Researcher: The target is a RusA family crossover junction endodeoxyribonuclease from Phenylobacterium sp.: MIILPYPPSVNRNLRTVGGRPILSAPYRAWRTEAEAAIKAQGAQPIAGRYDLTIWATAPDKRRRDLDNLIKPISDALVRAGVVVDDSLMRALSIRWTEKIQPGGRVVLKVEESA

The starting binder is an antibody Fv: VH: EVQLVESGGGLVQPGGSLRLSCAASGFTSIYSFIHWVRQAPGKGLEWVGWILPAYDDTDYADSVKGRFTISADTSKNTAYLQMNSLRAEDTAVYYCARLNNYLDYWGQGTLVTVSS VL: DIQMTQSPSSLSASVGDRVTITCRASQDVMTLLAWYQQKPGKAPKLLIYSARRLQSGVPSRFSGSGSGTDFTLTISSLQPEDFATYYCQQDNSFPFTFGQGTKVEIK

Where do they meet?

Modeller: Mainly along target strands that mix hydrophobic I3, W55 and V107 with charged R95, R105, K109 and E111. Loop residues M1, K99 and Q101 and helical Q41 also take part. Target residues have no prefix, while H: and L: mark the binder's heavy and light chains, each numbered sequentially. All structures and outcomes here are computed predictions, unverified by measurement.

Researcher: The first round is L:L32E, replacing a leucine that grazes T53, K109 and E111. Is it affinity-enhancing, affinity-reducing or affinity-neutral?

Modeller: Affinity-reducing, by prediction, so the starting design remains the current lead. No reliable pose emerges. L:D91 already pairs with K109, so a second acid nearby may be unwelcome.

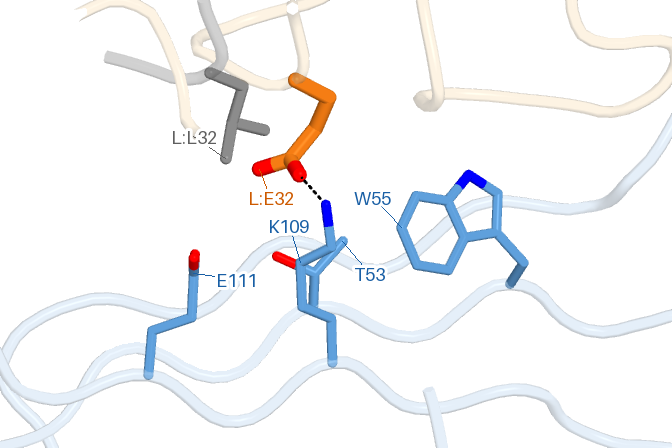
L:L32E is shown beside T53, W55, K109 and E111, with the old side chain gray, the new one orange and target residues blue. The close-ups each come from a single predicted structure, whose polar contacts are dashed; the text goes by what most predictions agree on, which may be fewer bonds.

Researcher: Next come H:Y31E, H:Y55I, H:N101G and L:S93I. H:Y31 rests on Q41, H:Y55 contacts I3, R105 and Q101, H:N101 hydrogen-bonds to M1 and K109, and L:S93 brushes W55. Does this variant outperform the current lead?

Modeller: No, it is predicted to underperform, and its placement is uncertain. Losing two aromatic rings plausibly costs packing, but no single replacement can be blamed.

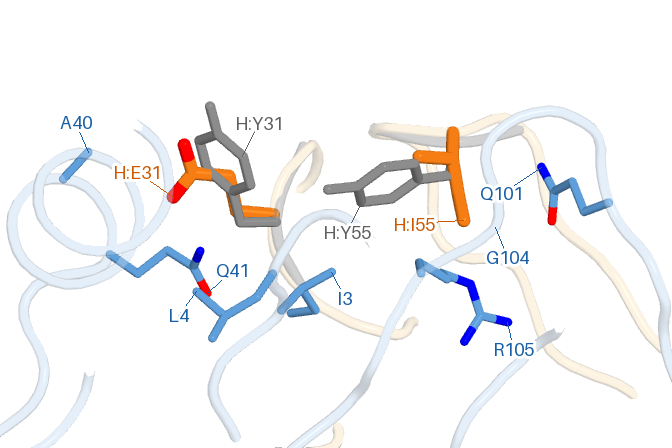
H:Y55I and H:Y31E are overlaid on the earlier pose near I3, Q41 and R105.

Researcher: Take H:F33R, H:Y55L, H:D57R and H:Y102A. H:F33 lies against M1 and V107, H:Y55 against I3 and R105, H:D57 salt-bridges K99 and R105, and H:Y102 skims K109 and E111. Stronger binder, weaker binder or no change?

Modeller: Weaker binder, as modelled, with no dependable geometry. One likely cost is putting arginine where an acid pairs with two positive side chains.

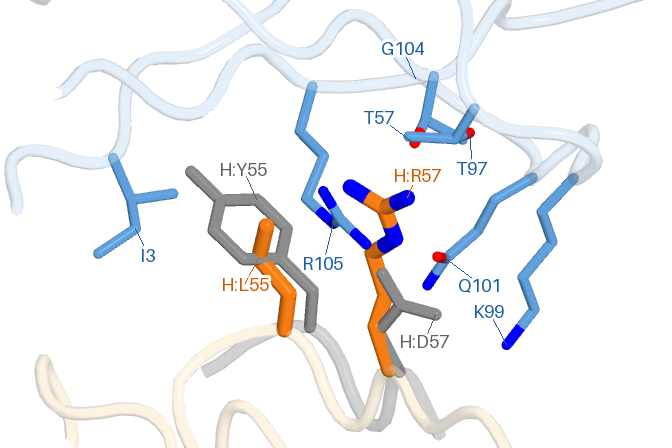
H:Y55L and H:D57R are overlaid on the earlier pose near I3, K99 and R105.

Researcher: H:Y31K and L:L32I change the ring on Q41 and the leucine near T53, K109 and E111. Do they enhance binding?

Modeller: No, they reduce predicted binding. The new contacts are unresolved, and either the lost ring or isoleucine's different branching could be responsible.

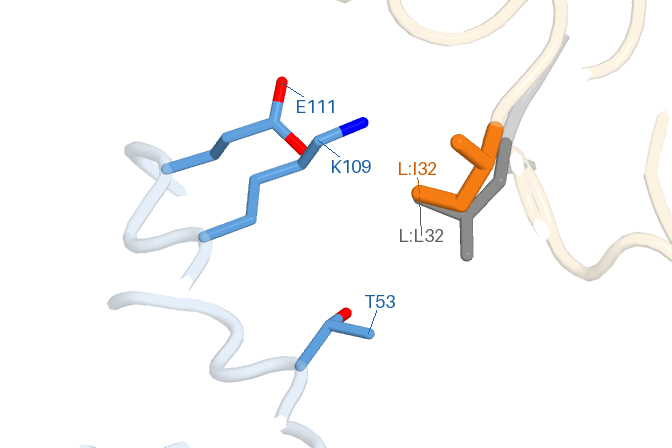
L:L32I is overlaid on the earlier pose beside T53, K109 and E111.

Researcher: L:D91G replaces the aspartate that salt-bridges K109. Does it bring about stronger binding?

Modeller: Yes, stronger binding is predicted, and this becomes the current lead. L:G91 hydrogen-bonds to K109 through its backbone. Removing the side chain may let the lysine approach the main chain and spare the cost of stripping water from an acid, which a salt bridge does not always repay.

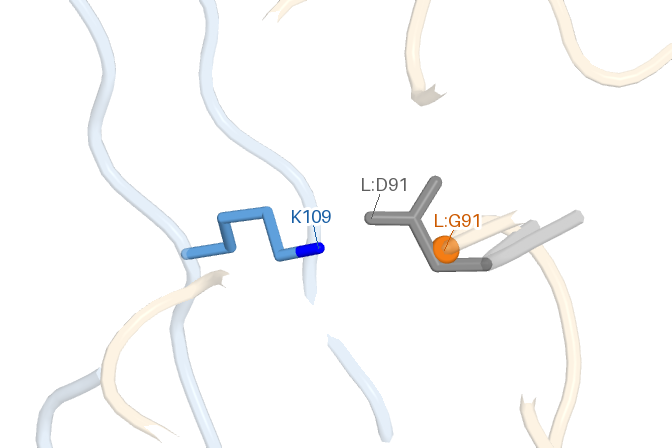
L:D91G is shown with K109.

Researcher: How would you categorise L:R52V with L:F94Y? The arginine leans on A114 and the phenylalanine on W55.

Modeller: Strongly affinity-reducing in the prediction, so neither is kept. There is no trustworthy pose. Tyrosine's hydroxyl may suit the hydrophobic surroundings of W55 poorly, though the arginine's loss could also matter.

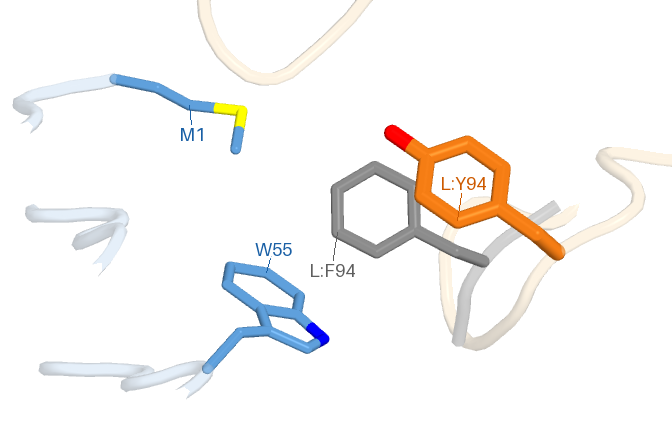
L:F94Y is overlaid on the earlier pose beside M1 and W55.

Researcher: H:N100D changes an asparagine that hydrogen-bonds to the backbone of M1. Does it outperform the current lead?

Modeller: No, it is predicted to underperform by a wide margin and is dropped. The added charge seems poorly tolerated in this particular design, but without a settled pose the contacts cannot say why.

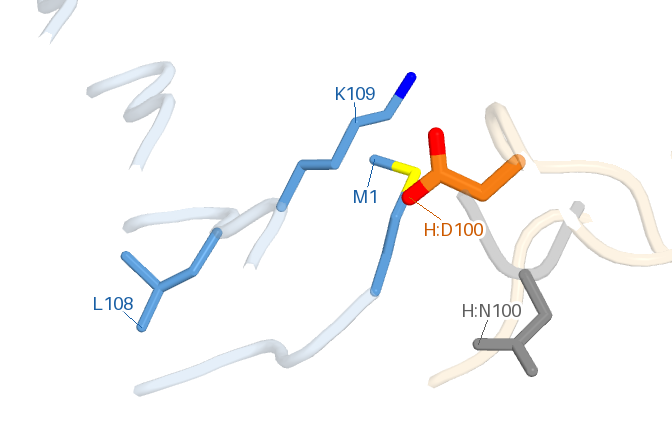
H:N100D is overlaid on the earlier pose near M1, L108 and K109.

Researcher: Now H:Y55E, H:N100A, L:R52F and L:F96V. H:Y55 contacts I3, R105 and Q101, and the others touch M1, A114 and W55, respectively. Stronger, weaker or unchanged?

Modeller: A much weaker binder is expected, and its position is unclear. Alanine has no side-chain hydrogen bond to offer, and two contacting rings disappear, so several losses may add up.

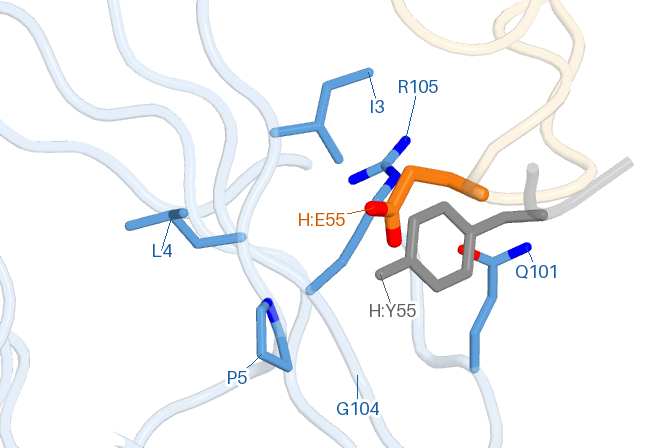
H:Y55E is overlaid on the earlier pose near I3, Q101 and R105.

Researcher: In L:M30E with L:P95R, the methionine sits against S93, while the proline has no lasting target contact. Does the pair enhance binding?

Modeller: Yes, it enhances modelled binding, and both carry forward. L:E30 hydrogen-bonds to S93 and salt-bridges the target's R95, while the binder's L:R95 lies against E98. Elsewhere, L:L32 meets W55, L:S50 hydrogen-bonds to K109 and L:R53 pairs with D51, while H:N101 lets go of M1 and K109. Better charge matching probably helps, though the two replacements cannot be separated.

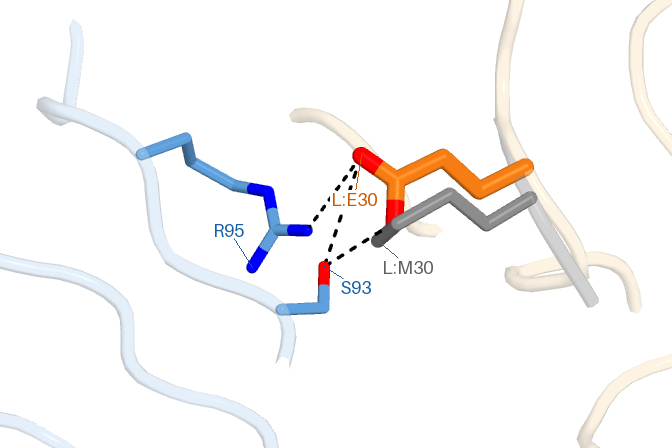
L:M30E is shown by S93 and R95, with the old binder overlaid on the new pose.

Researcher: Consider H:T28N, H:P53I, H:N100D and L:N92Y. The first two positions lack stable contacts, H:N100 bonds to M1's backbone, and L:N92 hydrogen-bonds to R95 and, through its backbone, W55. Does stronger binding result?

Modeller: Yes, by prediction, and all four join the current lead. H:D100 keeps the M1 bond, and L:Y92 keeps the W55 bond while lying against R95. H:Y55 gains hydrogen bonds with L4 and Q101. An aromatic face suits arginine's flat, charged end, which may contribute. H:N100D, unfavorable alone earlier, is either tolerated in this setting or outweighed.

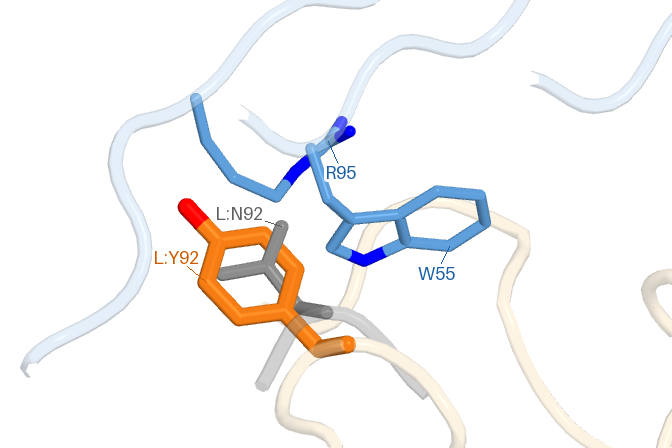
L:N92Y is shown with W55 and R95.

Researcher: Categorise H:Y55T, H:D57Y, H:L99V and L:F94H. H:Y55 contacts I3, L4, Q101 and R105, H:D57 bridges K99 and R105, H:L99 touches M1, and L:F94 covers W55 and V107.

Modeller: Sharply affinity-reducing, as computed, so the current lead stands. No convincing arrangement appears. Removing the acid while shrinking hydrophobic contacts or making them polar probably undermines several patches at once.

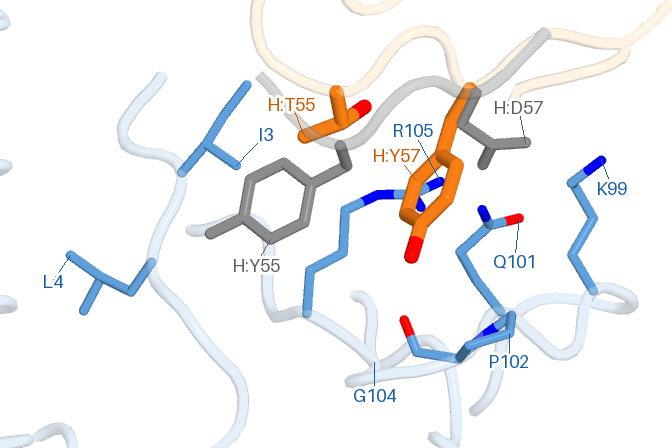
H:D57Y and H:Y55T are overlaid on the earlier pose near I3, K99, Q101 and R105.

Researcher: This round pairs L:V29I with L:L32E. The valine has no regular target partner, and the leucine now rests on T53 and W55. Does it outperform the current lead?

Modeller: Yes, it is predicted to outperform, and both are kept. L:E32 stays against W55 and salt-bridges K109. The same glutamate fares worse in the first round, where L:D91 is present. With glycine there, it may have K109 without a competing acid, although L:V29I and the other intervening changes could also contribute.

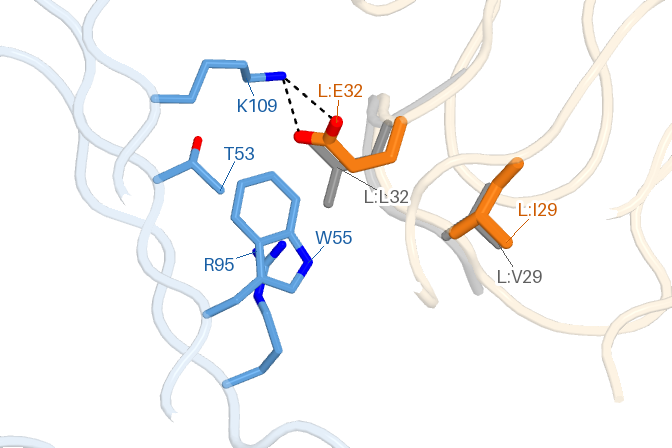
L:L32E and L:V29I are shown with T53, W55, R95 and K109.

Researcher: Next are H:Y31W, H:D57N, L:R52Q and L:R53I. H:Y31 touches Q41, H:D57 bridges K99 and R105, L:R52 grazes A114, and L:R53 bridges D51 and E111 and bonds to E112's backbone. Stronger, weaker or unchanged?

Modeller: Far weaker in the prediction, with no clear pose, so none is retained. Neutralising two salt-bridging residues is a likely cause, though the bulkier tryptophan may add to it.

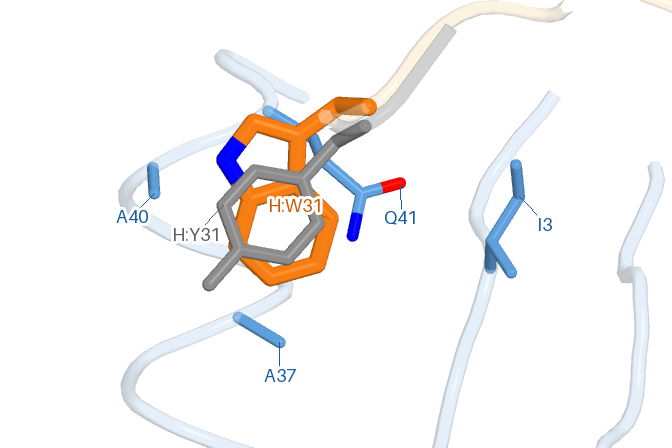
H:Y31W is overlaid on the earlier pose near A37, A40 and Q41.

Researcher: H:F33R and H:D57E replace the ring now on I3 and V107 and the aspartate pairing with K99 and R105. Do they enhance binding?

Modeller: No, they greatly reduce expected binding, and the variant cannot be placed reliably. Arginine may bring charge into a hydrophobic patch, or glutamate may be too long for the existing salt bridges.

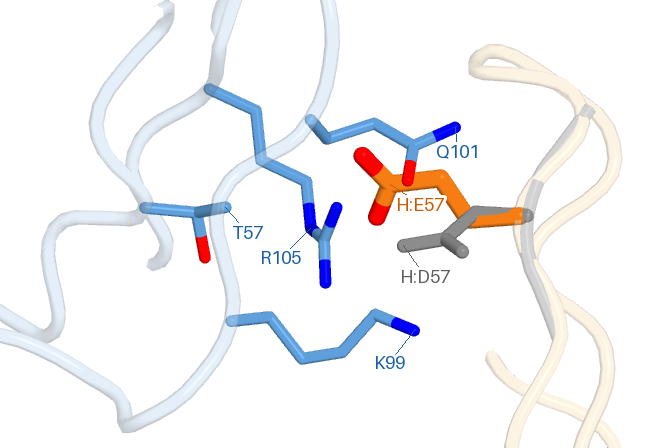
H:D57E is overlaid on the earlier pose beside K99, Q101 and R105.

Researcher: What about H:D57Y, H:D59N, H:Y102W and L:G91R? H:D57 holds those same bridges, while the others lightly touch K99, K109 and W55, respectively. Does binding strengthen?

Modeller: No, predicted binding weakens severely, leaving no credible pose. Removing two acids and adding an arginine probably suits these lysine-bearing patches badly, and the larger side chains may crowd them.

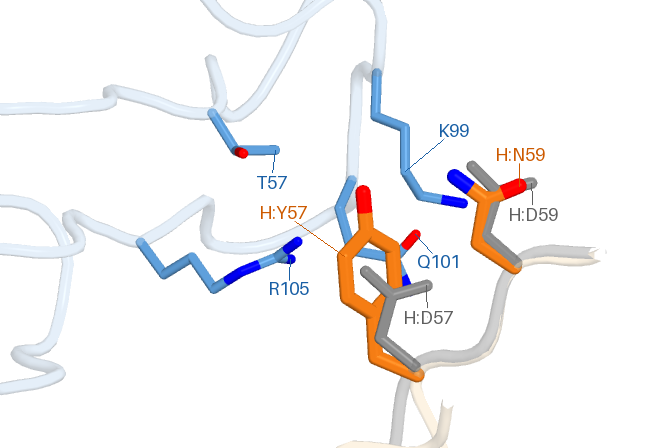
H:D57Y and H:D59N are overlaid on the earlier pose near K99, Q101 and R105.

Researcher: Categorise H:S29F, H:I30R, H:A54I and L:Y92F. Only L:Y92 has a persistent contact, its backbone hydrogen bond to W55.

Modeller: Affinity-enhancing, by prediction, making this the current lead. L:F92 keeps that bond and rests on R95, suggesting the hydroxyl is dispensable. H:I54 just reaches I3, while H:F29 and H:R30 find no steady partner. Nearby, H:N28 gains a hydrogen bond to A40's backbone and H:Y31 meets A37, though H:Y55 loses contact with L4 and P5. The heavy-chain replacements may act indirectly, settling their loop against the helix.

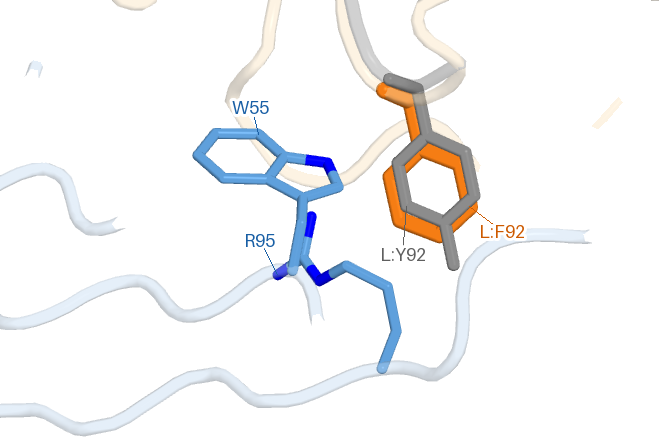
L:Y92F is shown with W55 and R95.

Researcher: H:L52E and L:Y49I replace a leucine against I3 and R105 and a framework tyrosine skimming E111. Does this variant outperform the current lead?

Modeller: No, it is predicted to underperform and is set aside. Yet H:E52 keeps both contacts and adds a salt bridge to R105, L:I49 still skims E111, and H:N101 gains hydrogen bonds to K109 and E111. These contacts do not explain the result. Burying an acid beside I3 may cost more than the bridge returns.

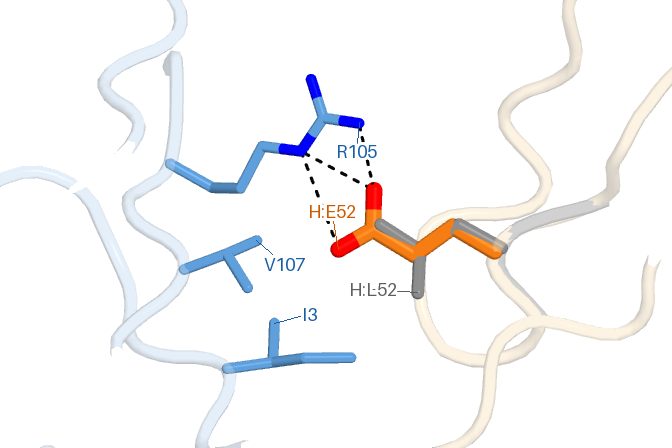
H:L52E is shown with I3, R105 and V107.

Researcher: Take H:S32I, L:E30F, L:E32V and L:R53H. H:S32 brushes I3, L:E30 engages S93 and R95, L:E32 engages W55 and K109, and L:R53 holds D51, E111 and E112. Stronger, weaker or unchanged?

Modeller: A much weaker binder, as modelled. H:I32 still brushes I3, but L:F30 has no stable contact, L:V32 hardly reaches K109, and L:H53 only grazes E112. L:S50 also loses its bond to K109. The vanished salt bridges probably outweigh the heavy chain's new contacts with M1 and K99.

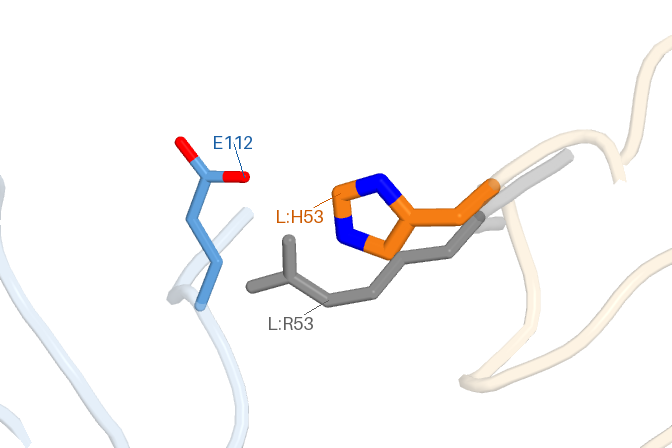
L:R53H is shown near E112, with the old binder overlaid on the new pose.

Researcher: Which design comes out best overall?

Modeller: The one from round sixteen, predicted to bind far better than the start. It carries H:T28N, H:S29F, H:I30R, H:P53I, H:A54I and H:N100D, together with L:V29I, L:M30E, L:L32E, L:D91G, L:N92F and L:P95R. Its sequence is: VH: EVQLVESGGGLVQPGGSLRLSCAASGFNFRYSFIHWVRQAPGKGLEWVGWILIIYDDTDYADSVKGRFTISADTSKNTAYLQMNSLRAEDTAVYYCARLDNYLDYWGQGTLVTVSS VL: DIQMTQSPSSLSASVGDRVTITCRASQDIETELAWYQQKPGKAPKLLIYSARRLQSGVPSRFSGSGSGTDFTLTISSLQPEDFATYYCQQGFSFRFTFGQGTKVEIK

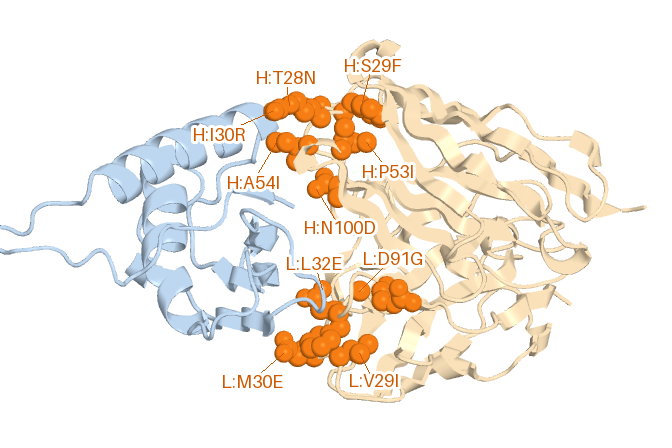
The whole final complex shows the target in pale blue, the binder in pale orange and side chains that differ from the start as orange spheres.

Researcher: So what does this target want from a binder?

Modeller: The predictions favor hydrophobic packing combined with well-placed charges. H:F33, H:L52, H:L99 and L:F94 cover M1, I3, W55 and V107. Aromatic rings at H:Y31, H:Y55 and L:F92 lie against the helix around A40, against R105 and against R95, respectively. Acids meet the basic residues, with H:D57 at K99 and R105, L:E30 at R95 and L:E32 at K109, while L:R53 answers D51 and E111. L:G91, with no side chain, is the only gain isolated by a single replacement, so the other preferences are inferred from combinations.

They disfavor variants that strip away those rings or salt bridges, or that put charge against I3 and V107. Added acids need judging in context, since L:L32E and H:N100D each lower predicted binding alone in an earlier design, yet both belong to the most favored one.